# Antibody Fv variants against a nitrile hydratase beta subunit domain-containing protein

The surface covered by this antibody Fv ran from the target's N-terminal loop, across strands bearing both hydrophobic and charged side chains, to an acidic C-terminal tail. The target was a nitrile hydratase beta subunit domain-containing protein from Mycobacteriales, possibly a single domain of it.

Target sequence: MTQYKYAIGDRVTVRDGTSLFHTRTQAFTRGKTGVVVEYRPEWVIPEDEAWGRDTPERGGRLEPFYVVRFRQKDLWPNYTGFDIDTLETEFSEHWLEPAKEEQA

Starting design: VH: QVQLVQSGAEVKKPGASVKVSCKASGYTFTHYNIHWVRQAPGQGLEWMGRINPSWDTTKYAPRLQDRVTMTRDTSTSTVYMELSSLRSEDTAVYYCARSVPTGLDYWGQGTTVTVSS VL: DVVMTQSPLSLPVTLGQPASISCKSSQSVVEGKSLKFLNWFQQRPGQSPRRLIYEASFRDSGVPDRFSGSGSGTDFTLKISRVEAEDVGVYYCMQHFQLPYTFGQGTRLEIK

This is the structural model for those sequences.
Amino acid sequence: MTQYKYAIGDRVTVRDGTSLFHTRTQAFTRGKTGVVVEYRPEWVIPEDEAWGRDTPERGGRLEPFYVVRFRQKDLWPNYTGFDIDTLETEFSEHWLEPAKEEQA
Amino acid sequence: QVQLVQSGAEVKKPGASVKVSCKASGYTFTHYNIHWVRQAPGQGLEWMGRINPSWDTTKYAPRLQDRVTMTRDTSTSTVYMELSSLRSEDTAVYYCARSVPTGLDYWGQGTTVTVSS
Amino acid sequence: DVVMTQSPLSLPVTLGQPASISCKSSQSVVEGKSLKFLNWFQQRPGQSPRRLIYEASFRDSGVPDRFSGSGSGTDFTLKISRVEAEDVGVYYCMQHFQLPYTFGQGTRLEIK
């Protein structure tokens, strides 16, 4: 049974870490804060998949995945769309940390 | 049909402890935080803390941090709030509420705790 | 802590007339420029709170369209276009931008 560190509704910040290899973390989301809106099943993290470690038996690390919602206006300083426009994208658990305001 | 059903009213003496339960149904219990909010007679609402039922992690209001404990039982989909060293000013209705991305969407019916000497 | 200040604290209204309740926060409760962490609750006499509005302006399921919310940043407003007898109760704003969650003092709405 998957244990999710973050609950739906939690505010989380995408870590500003660097991967040498293929990840699902888009650079424009790094350091940005969004809201957890949905879970995805545990999956092998993209860093391990990129090296052929695509199953636990091949050394792939399993993590819960989260769908995080951002306002597009908050992602792009020159965004010309509507204020209500959102972007949802997935992150493995280790890419997320509690939002600074949630840590106060 | 999300429901949060709380335990019954309690009468306590100063210095005692009280433990209030909140049973969740109609959703996946471990996916959402449960918050506790209290309301003294004729007063407003005061946030007490919250629990993540999946990781069993808590955050408490600083004013209550030394006296409040929140726990959960995933097998019964129940959270508990225990308040120790009760004082007369702890007399209140205690509510549990579920949080979602948009805030606190469902509330329990409330549990009256009366602290009298 | 984010302080939420409501006005008025007491609001007598003639049946069928509009009502307006202000809520001001001591700091922004908006993430970036658009995501608003502001709820409005109604508490009828003897009942638990019921959410009316989320994200400052969206009505929760089953809430009559005479209720509307607006505002951004630190200034928020709940309006009732035509007060009905069933609207008697106390109204609270709440921020959930950061812990601890905090509520306004409440606005008691009564029919005069």

All structures and effects on binding were computational calls from a model's assessment of the interface, and none was measured. H: and L: mark the binder's heavy and light chains, each numbered sequentially, and unprefixed residues belong to the target. Each variant was built on the running best, initially the starting design, and compared with it.

## Loop contacts around the site

The first substitution, H:p.Trp55His in CDR-H2, replaced a tryptophan that lay against Tyr4 and Lys5 and hydrogen-bonded to the Tyr4 backbone. The modelled interaction got weaker. The variant could not be placed reliably, but a polar imidazole may have been a poor replacement for the nonpolar surface beside Lys5.

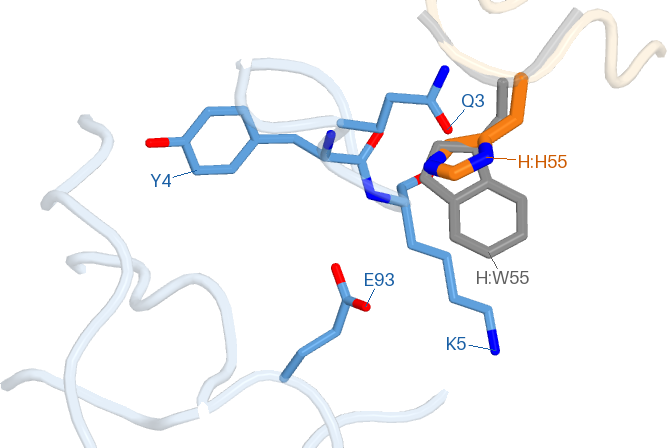
H:p.Trp55His near Gln3, Tyr4, Lys5 and Glu93, with the old side chain gray, the new one orange and target residues blue. These views use one predicted model apiece and draw its polar contacts as dashes; the text follows the consensus of the predictions, so the two can differ.

In CDR-L2, L:p.Glu55Arg reversed the charge of a residue that formed a salt bridge with Arg71. By the model, this variant was far less likely to bind. Its contacts were uncertain, although replacing an attractive pair with two positive charges offered a likely explanation.

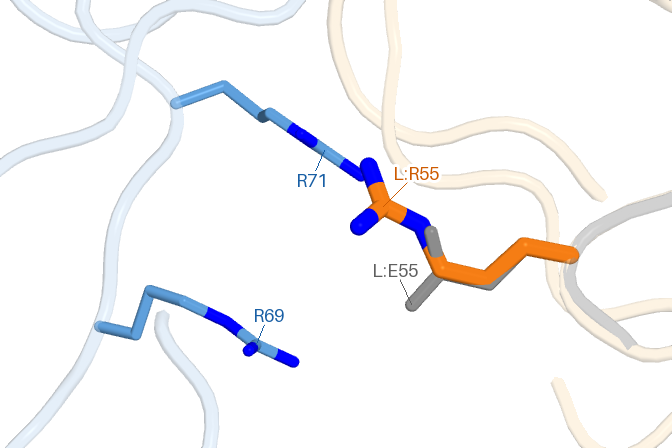
L:p.Glu55Arg overlaid on the earlier design's pose, beside Arg69 and Arg71.

L:p.Leu99Arg changed a CDR-L3 leucine that only grazed Glu101, Glu102 and Ala104. The variant underperformed in silico and gave no dependable binding geometry. Arginine might have been expected to suit the acidic tail, and the contacts did not explain the loss.

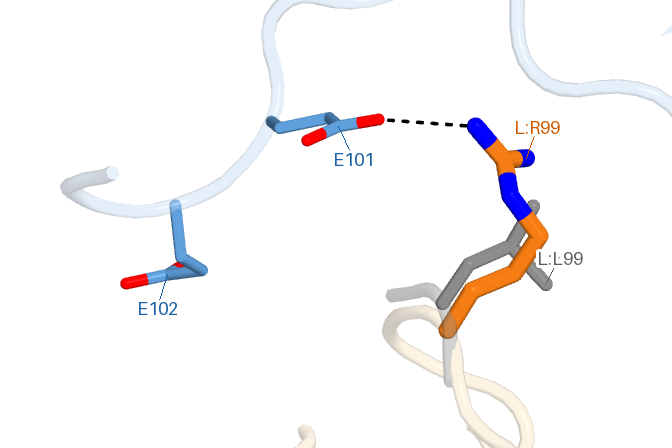
L:p.Leu99Arg with the target's Glu101 and Glu102.

In the same loop, L:p.Phe97Met replaced a phenylalanine that rested against Arg11 and hydrogen-bonded to it through its own backbone. Predicted binding weakened, and the new arrangement was unclear. A flexible methionine may have supported this part of the loop less well than a flat ring.

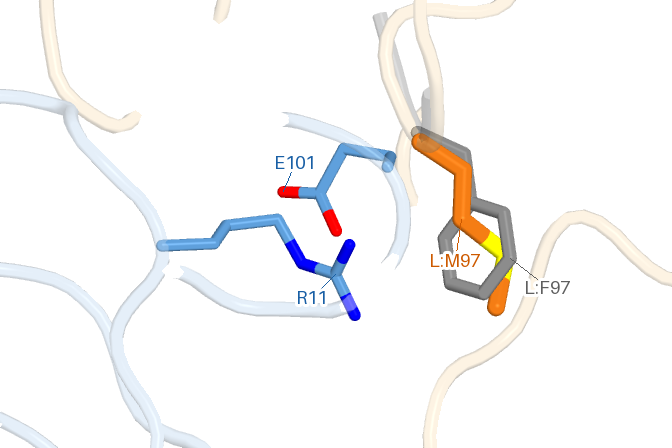
L:p.Phe97Met beside Arg11 and Glu101.

H:p.Thr30Ile altered a CDR-H1 residue in marginal contact with Tyr39. The modelled interaction was essentially unchanged. Isoleucine reached Met1, but a contact at the very end of the target chain apparently added little, and the substitution was not kept.

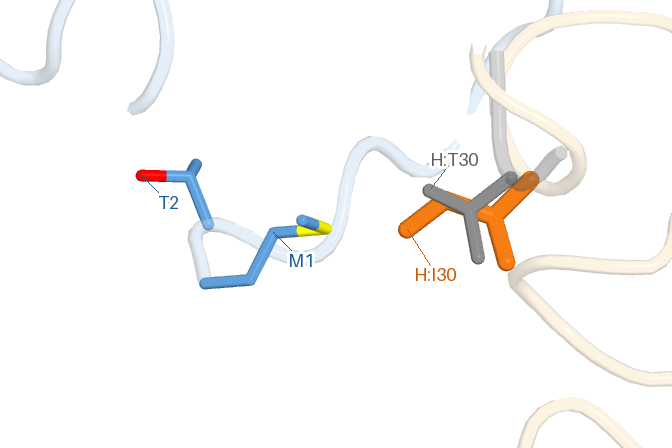
H:p.Thr30Ile near Met1 and Thr2.

Two positions along, H:p.Tyr32Leu exchanged a ring lying against Ile8 for a branched aliphatic side chain. The model judged binding less likely and did not settle on a placement. Hydrophobic character alone seemed insufficient here, perhaps because leucine lacked the ring's reach and shape.

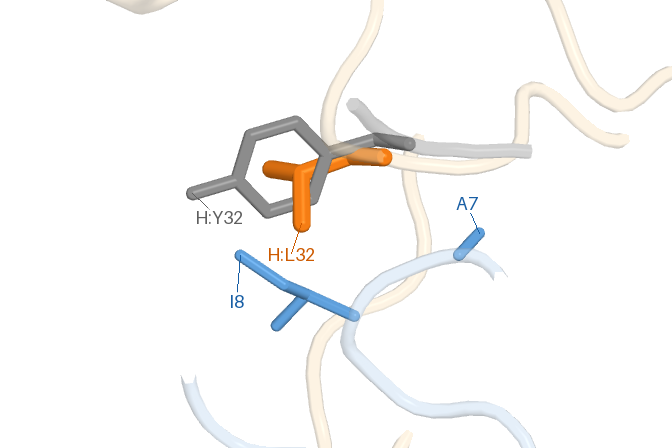
H:p.Tyr32Leu next to Ala7 and Ile8.

## The N-terminal loop and the strands

H:p.Trp55Val returned to the tryptophan that covered Tyr4 and Lys5 and bonded to the Tyr4 backbone. The modelled interaction got stronger, and this variant became the running best. Valine retained only the Lys5 contact, which suggested that the hydrogen bond was dispensable. The contacts did not explain the gain, and smaller size alone could not, since histidine had done worse.

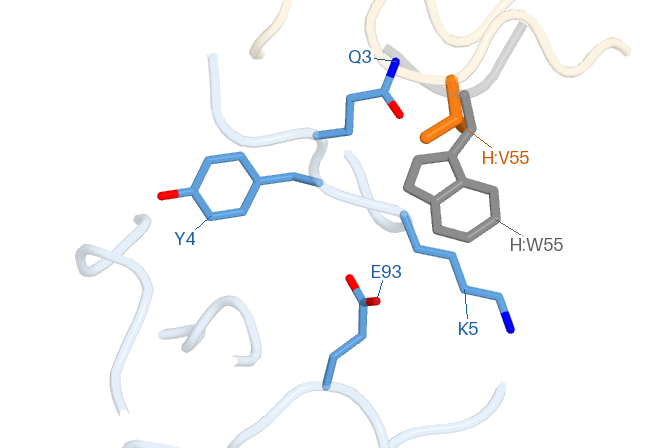
H:p.Trp55Val with Gln3, Tyr4, Lys5 and Glu93.

In CDR-L1, L:p.Glu31His replaced a glutamate that formed a salt bridge with Arg11 and touched Thr33. It underperformed the running best in silico. Histidine kept the Thr33 contact, and L:Leu99 gained one with Glu102, but the salt bridge disappeared. The lost charge pair probably outweighed the added packing.

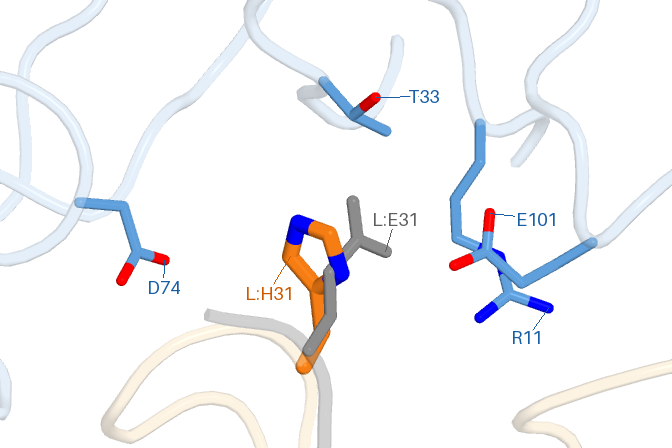
L:p.Glu31His among Arg11, Thr33, Asp74 and Glu101.

H:p.Pro101Leu changed the CDR-H3 proline nestled against Ile8, Gly9, Val35 and Val37. The modelled interaction became much weaker, with no trustworthy structure for the complex. Although leucine is hydrophobic like this patch, it may have been too bulky, or the loop may have depended on proline's restricted backbone.

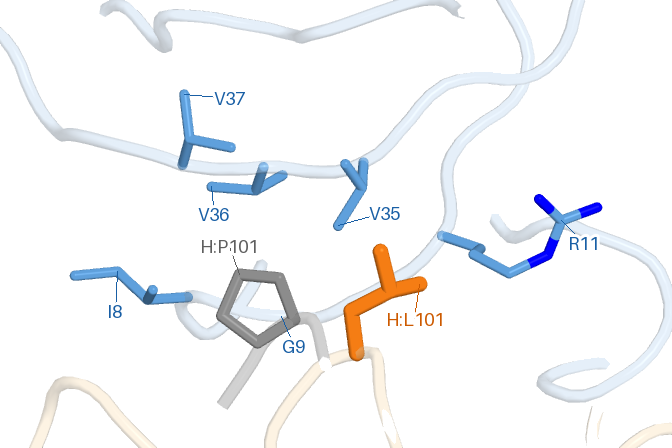
H:p.Pro101Leu facing Ile8, Gly9, Arg11, Val35, Val36 and Val37.

H:p.Ser54Thr added a methyl group to the CDR-H2 serine that hydrogen-bonded to the Tyr4 backbone. Binding became far less likely, by the model, and the new contacts could not be assigned. Because threonine also has a hydroxyl, the likely problem was too little room for branching so close to the target's main chain.

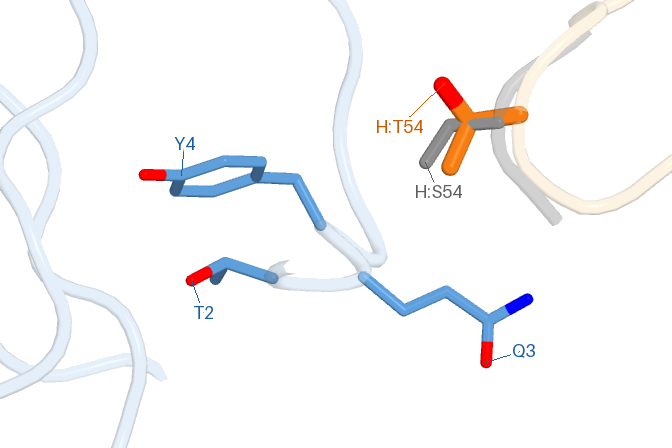
H:p.Ser54Thr alongside Thr2, Gln3 and Tyr4.

L:p.Glu55Gln put a neutral amide in place of the carboxylate paired with Arg71. The variant underperformed by a wide margin in silico, and its position on the target was uncertain. Glutamine nearly matches glutamate in shape, so this result, together with the arginine variant, pointed to a need for the negative charge itself.

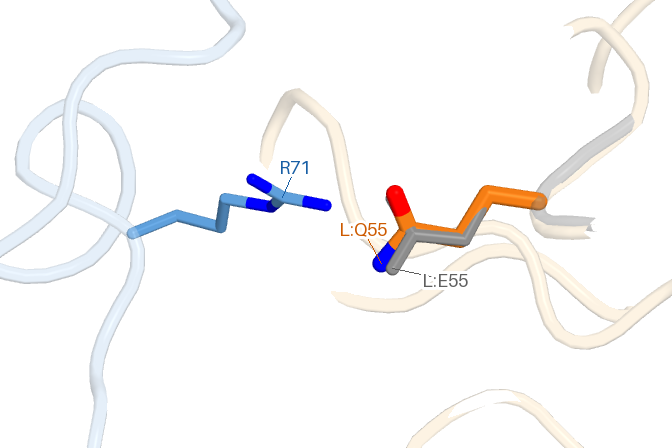
L:p.Glu55Gln overlaid on the earlier design's pose, opposite Arg71.

## Around Gly9, Arg11 and the acidic tail

In CDR-H3, H:p.Ser99Phe replaced a small residue that only brushed Ile8. The variant outperformed the running best in silico and took its place, carrying H:Val55 forward. Phenylalanine settled against Gly9, where the absence of a side chain plausibly left room for a ring. Elsewhere, L:Leu99 gained a backbone-to-backbone hydrogen bond with Glu101 and contact with Glu102, and L:Tyr101 hydrogen-bonded to Glu102, while H:His31 lost its backbone bond to Tyr39. Both local filling and closer engagement of the tail may have contributed.

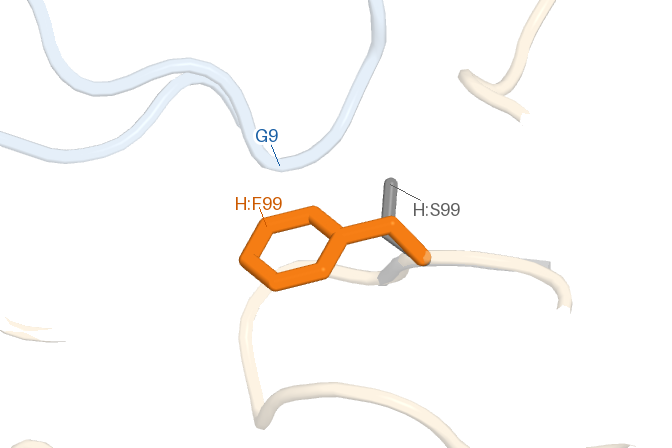
H:p.Ser99Phe beside the target's Gly9.

L:p.Phe37Leu exchanged a CDR-L1 ring that leaned on Arg11 for a smaller aliphatic group. The modelled interaction got much stronger, and the substitution joined the running best. Leucine still touched Arg11, and L:Tyr101 now also packed against Glu102. The smaller side chain may have let the light chain sit more comfortably, though such modest contact changes did not account for the size of the gain.

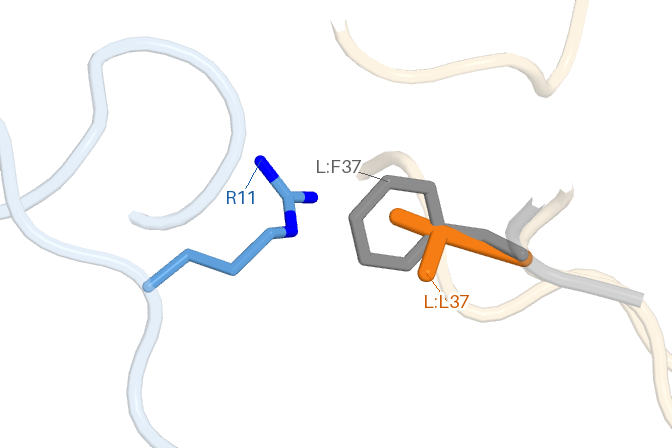
L:p.Phe37Leu next to Arg11.

L:p.Gln98Gly removed a CDR-L3 side chain that lay against Glu101. By the model, the variant was about as likely to bind, and it was not carried forward. Glycine only skimmed Arg11 and Glu101, and L:Tyr101 lost its packing against Glu102. Neither that packing nor the glutamine side chain appeared essential.

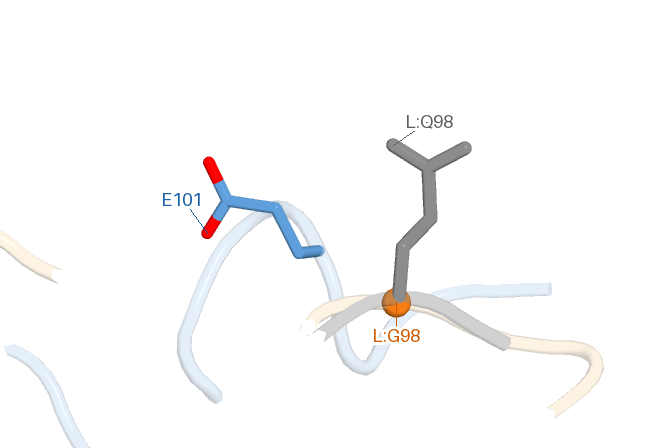
L:p.Gln98Gly with the target's Glu101.

L:p.Phe97His changed a phenylalanine that by now rested against Glu101 while still bonding to Arg11 through its backbone. Performance in silico held level, so the running best stayed as it was. Histidine preserved both contacts, L:His96 gained a backbone hydrogen bond to Arg11, and L:Tyr101 lost its packing against Glu102. A flat ring may have been what this position needed, although methionine had been tried in a different background.

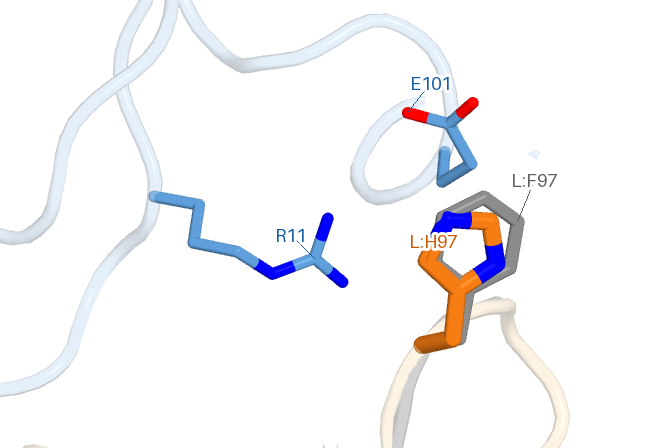
L:p.Phe97His near Arg11 and Glu101.

## Heavy-chain contacts at Lys5 and Ile8

H:p.Val55Tyr placed an aromatic ring where valine touched Lys5. The modelled interaction stayed about the same, and valine was retained. Tyrosine contacted both Gln3 and Lys5, and L:His96 gained a backbone bond to Arg11. With tyrosine matching valine here, and tryptophan and histidine trailing it earlier, the position followed no simple rule of size or aromaticity.

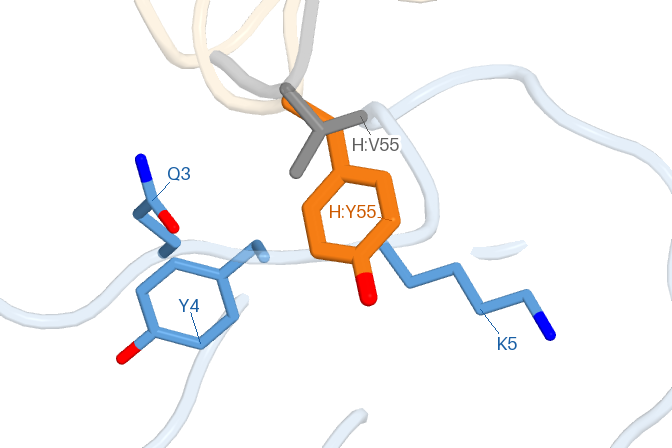
H:p.Val55Tyr alongside Gln3, Tyr4 and Lys5.

H:p.Tyr32Asp swapped the ring against Ile8 for a short acidic side chain. Predicted binding fell sharply, and no reliable arrangement emerged. Aspartate probably both removed the ring's packing and put a charge beside a hydrophobic residue, consistent with a larger loss than leucine had caused.

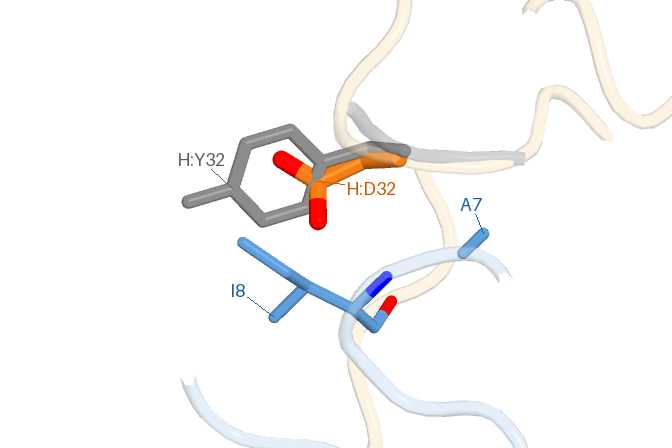
H:p.Tyr32Asp overlaid on the earlier design's pose, near Ala7 and Ile8.

## The whole interface

The best design overall was H:p.Trp55Val + H:p.Ser99Phe + L:p.Phe37Leu. It far outperformed the starting design in silico, and its interface was predicted with confidence.

Final design: VH: QVQLVQSGAEVKKPGASVKVSCKASGYTFTHYNIHWVRQAPGQGLEWMGRINPSVDTTKYAPRLQDRVTMTRDTSTSTVYMELSSLRSEDTAVYYCARFVPTGLDYWGQGTTVTVSS VL: DVVMTQSPLSLPVTLGQPASISCKSSQSVVEGKSLKLLNWFQQRPGQSPRRLIYEASFRDSGVPDRFSGSGSGTDFTLKISRVEAEDVGVYYCMQHFQLPYTFGQGTRLEIK

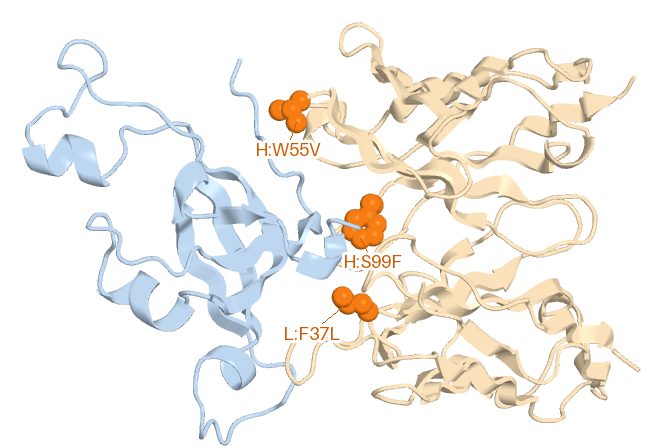
The final complex, with the target pale blue, the binder pale orange and side chains that differ from the start shown as orange spheres.

On the heavy chain, the predictions favored a close fit over Ile8, Gly9, Val35 and Val37, with proline at H:101, tyrosine at H:32 and phenylalanine at H:99. Along the N-terminal loop, they favored a small, unbranched serine at H:54 to bond with the Tyr4 backbone, and valine or tyrosine at H:55 against Lys5.

On the light chain, they favored negative charges opposite the target's arginines, with L:Glu55 facing Arg71 and L:Glu31 facing Arg11. Leucine was much preferred to phenylalanine at L:37, while L:97 accepted either a phenylalanine or a histidine ring. H:30 and L:98 each tolerated the one substitution tried.

By the model, the changes most to be avoided were neutralizing or reversing the charge at L:55, putting leucine at H:101, adding a branch at H:54 and placing an acid at H:32. Histidine at H:55 or L:31, leucine at H:32, methionine at L:97 and arginine at L:99 carried smaller but clear predicted costs.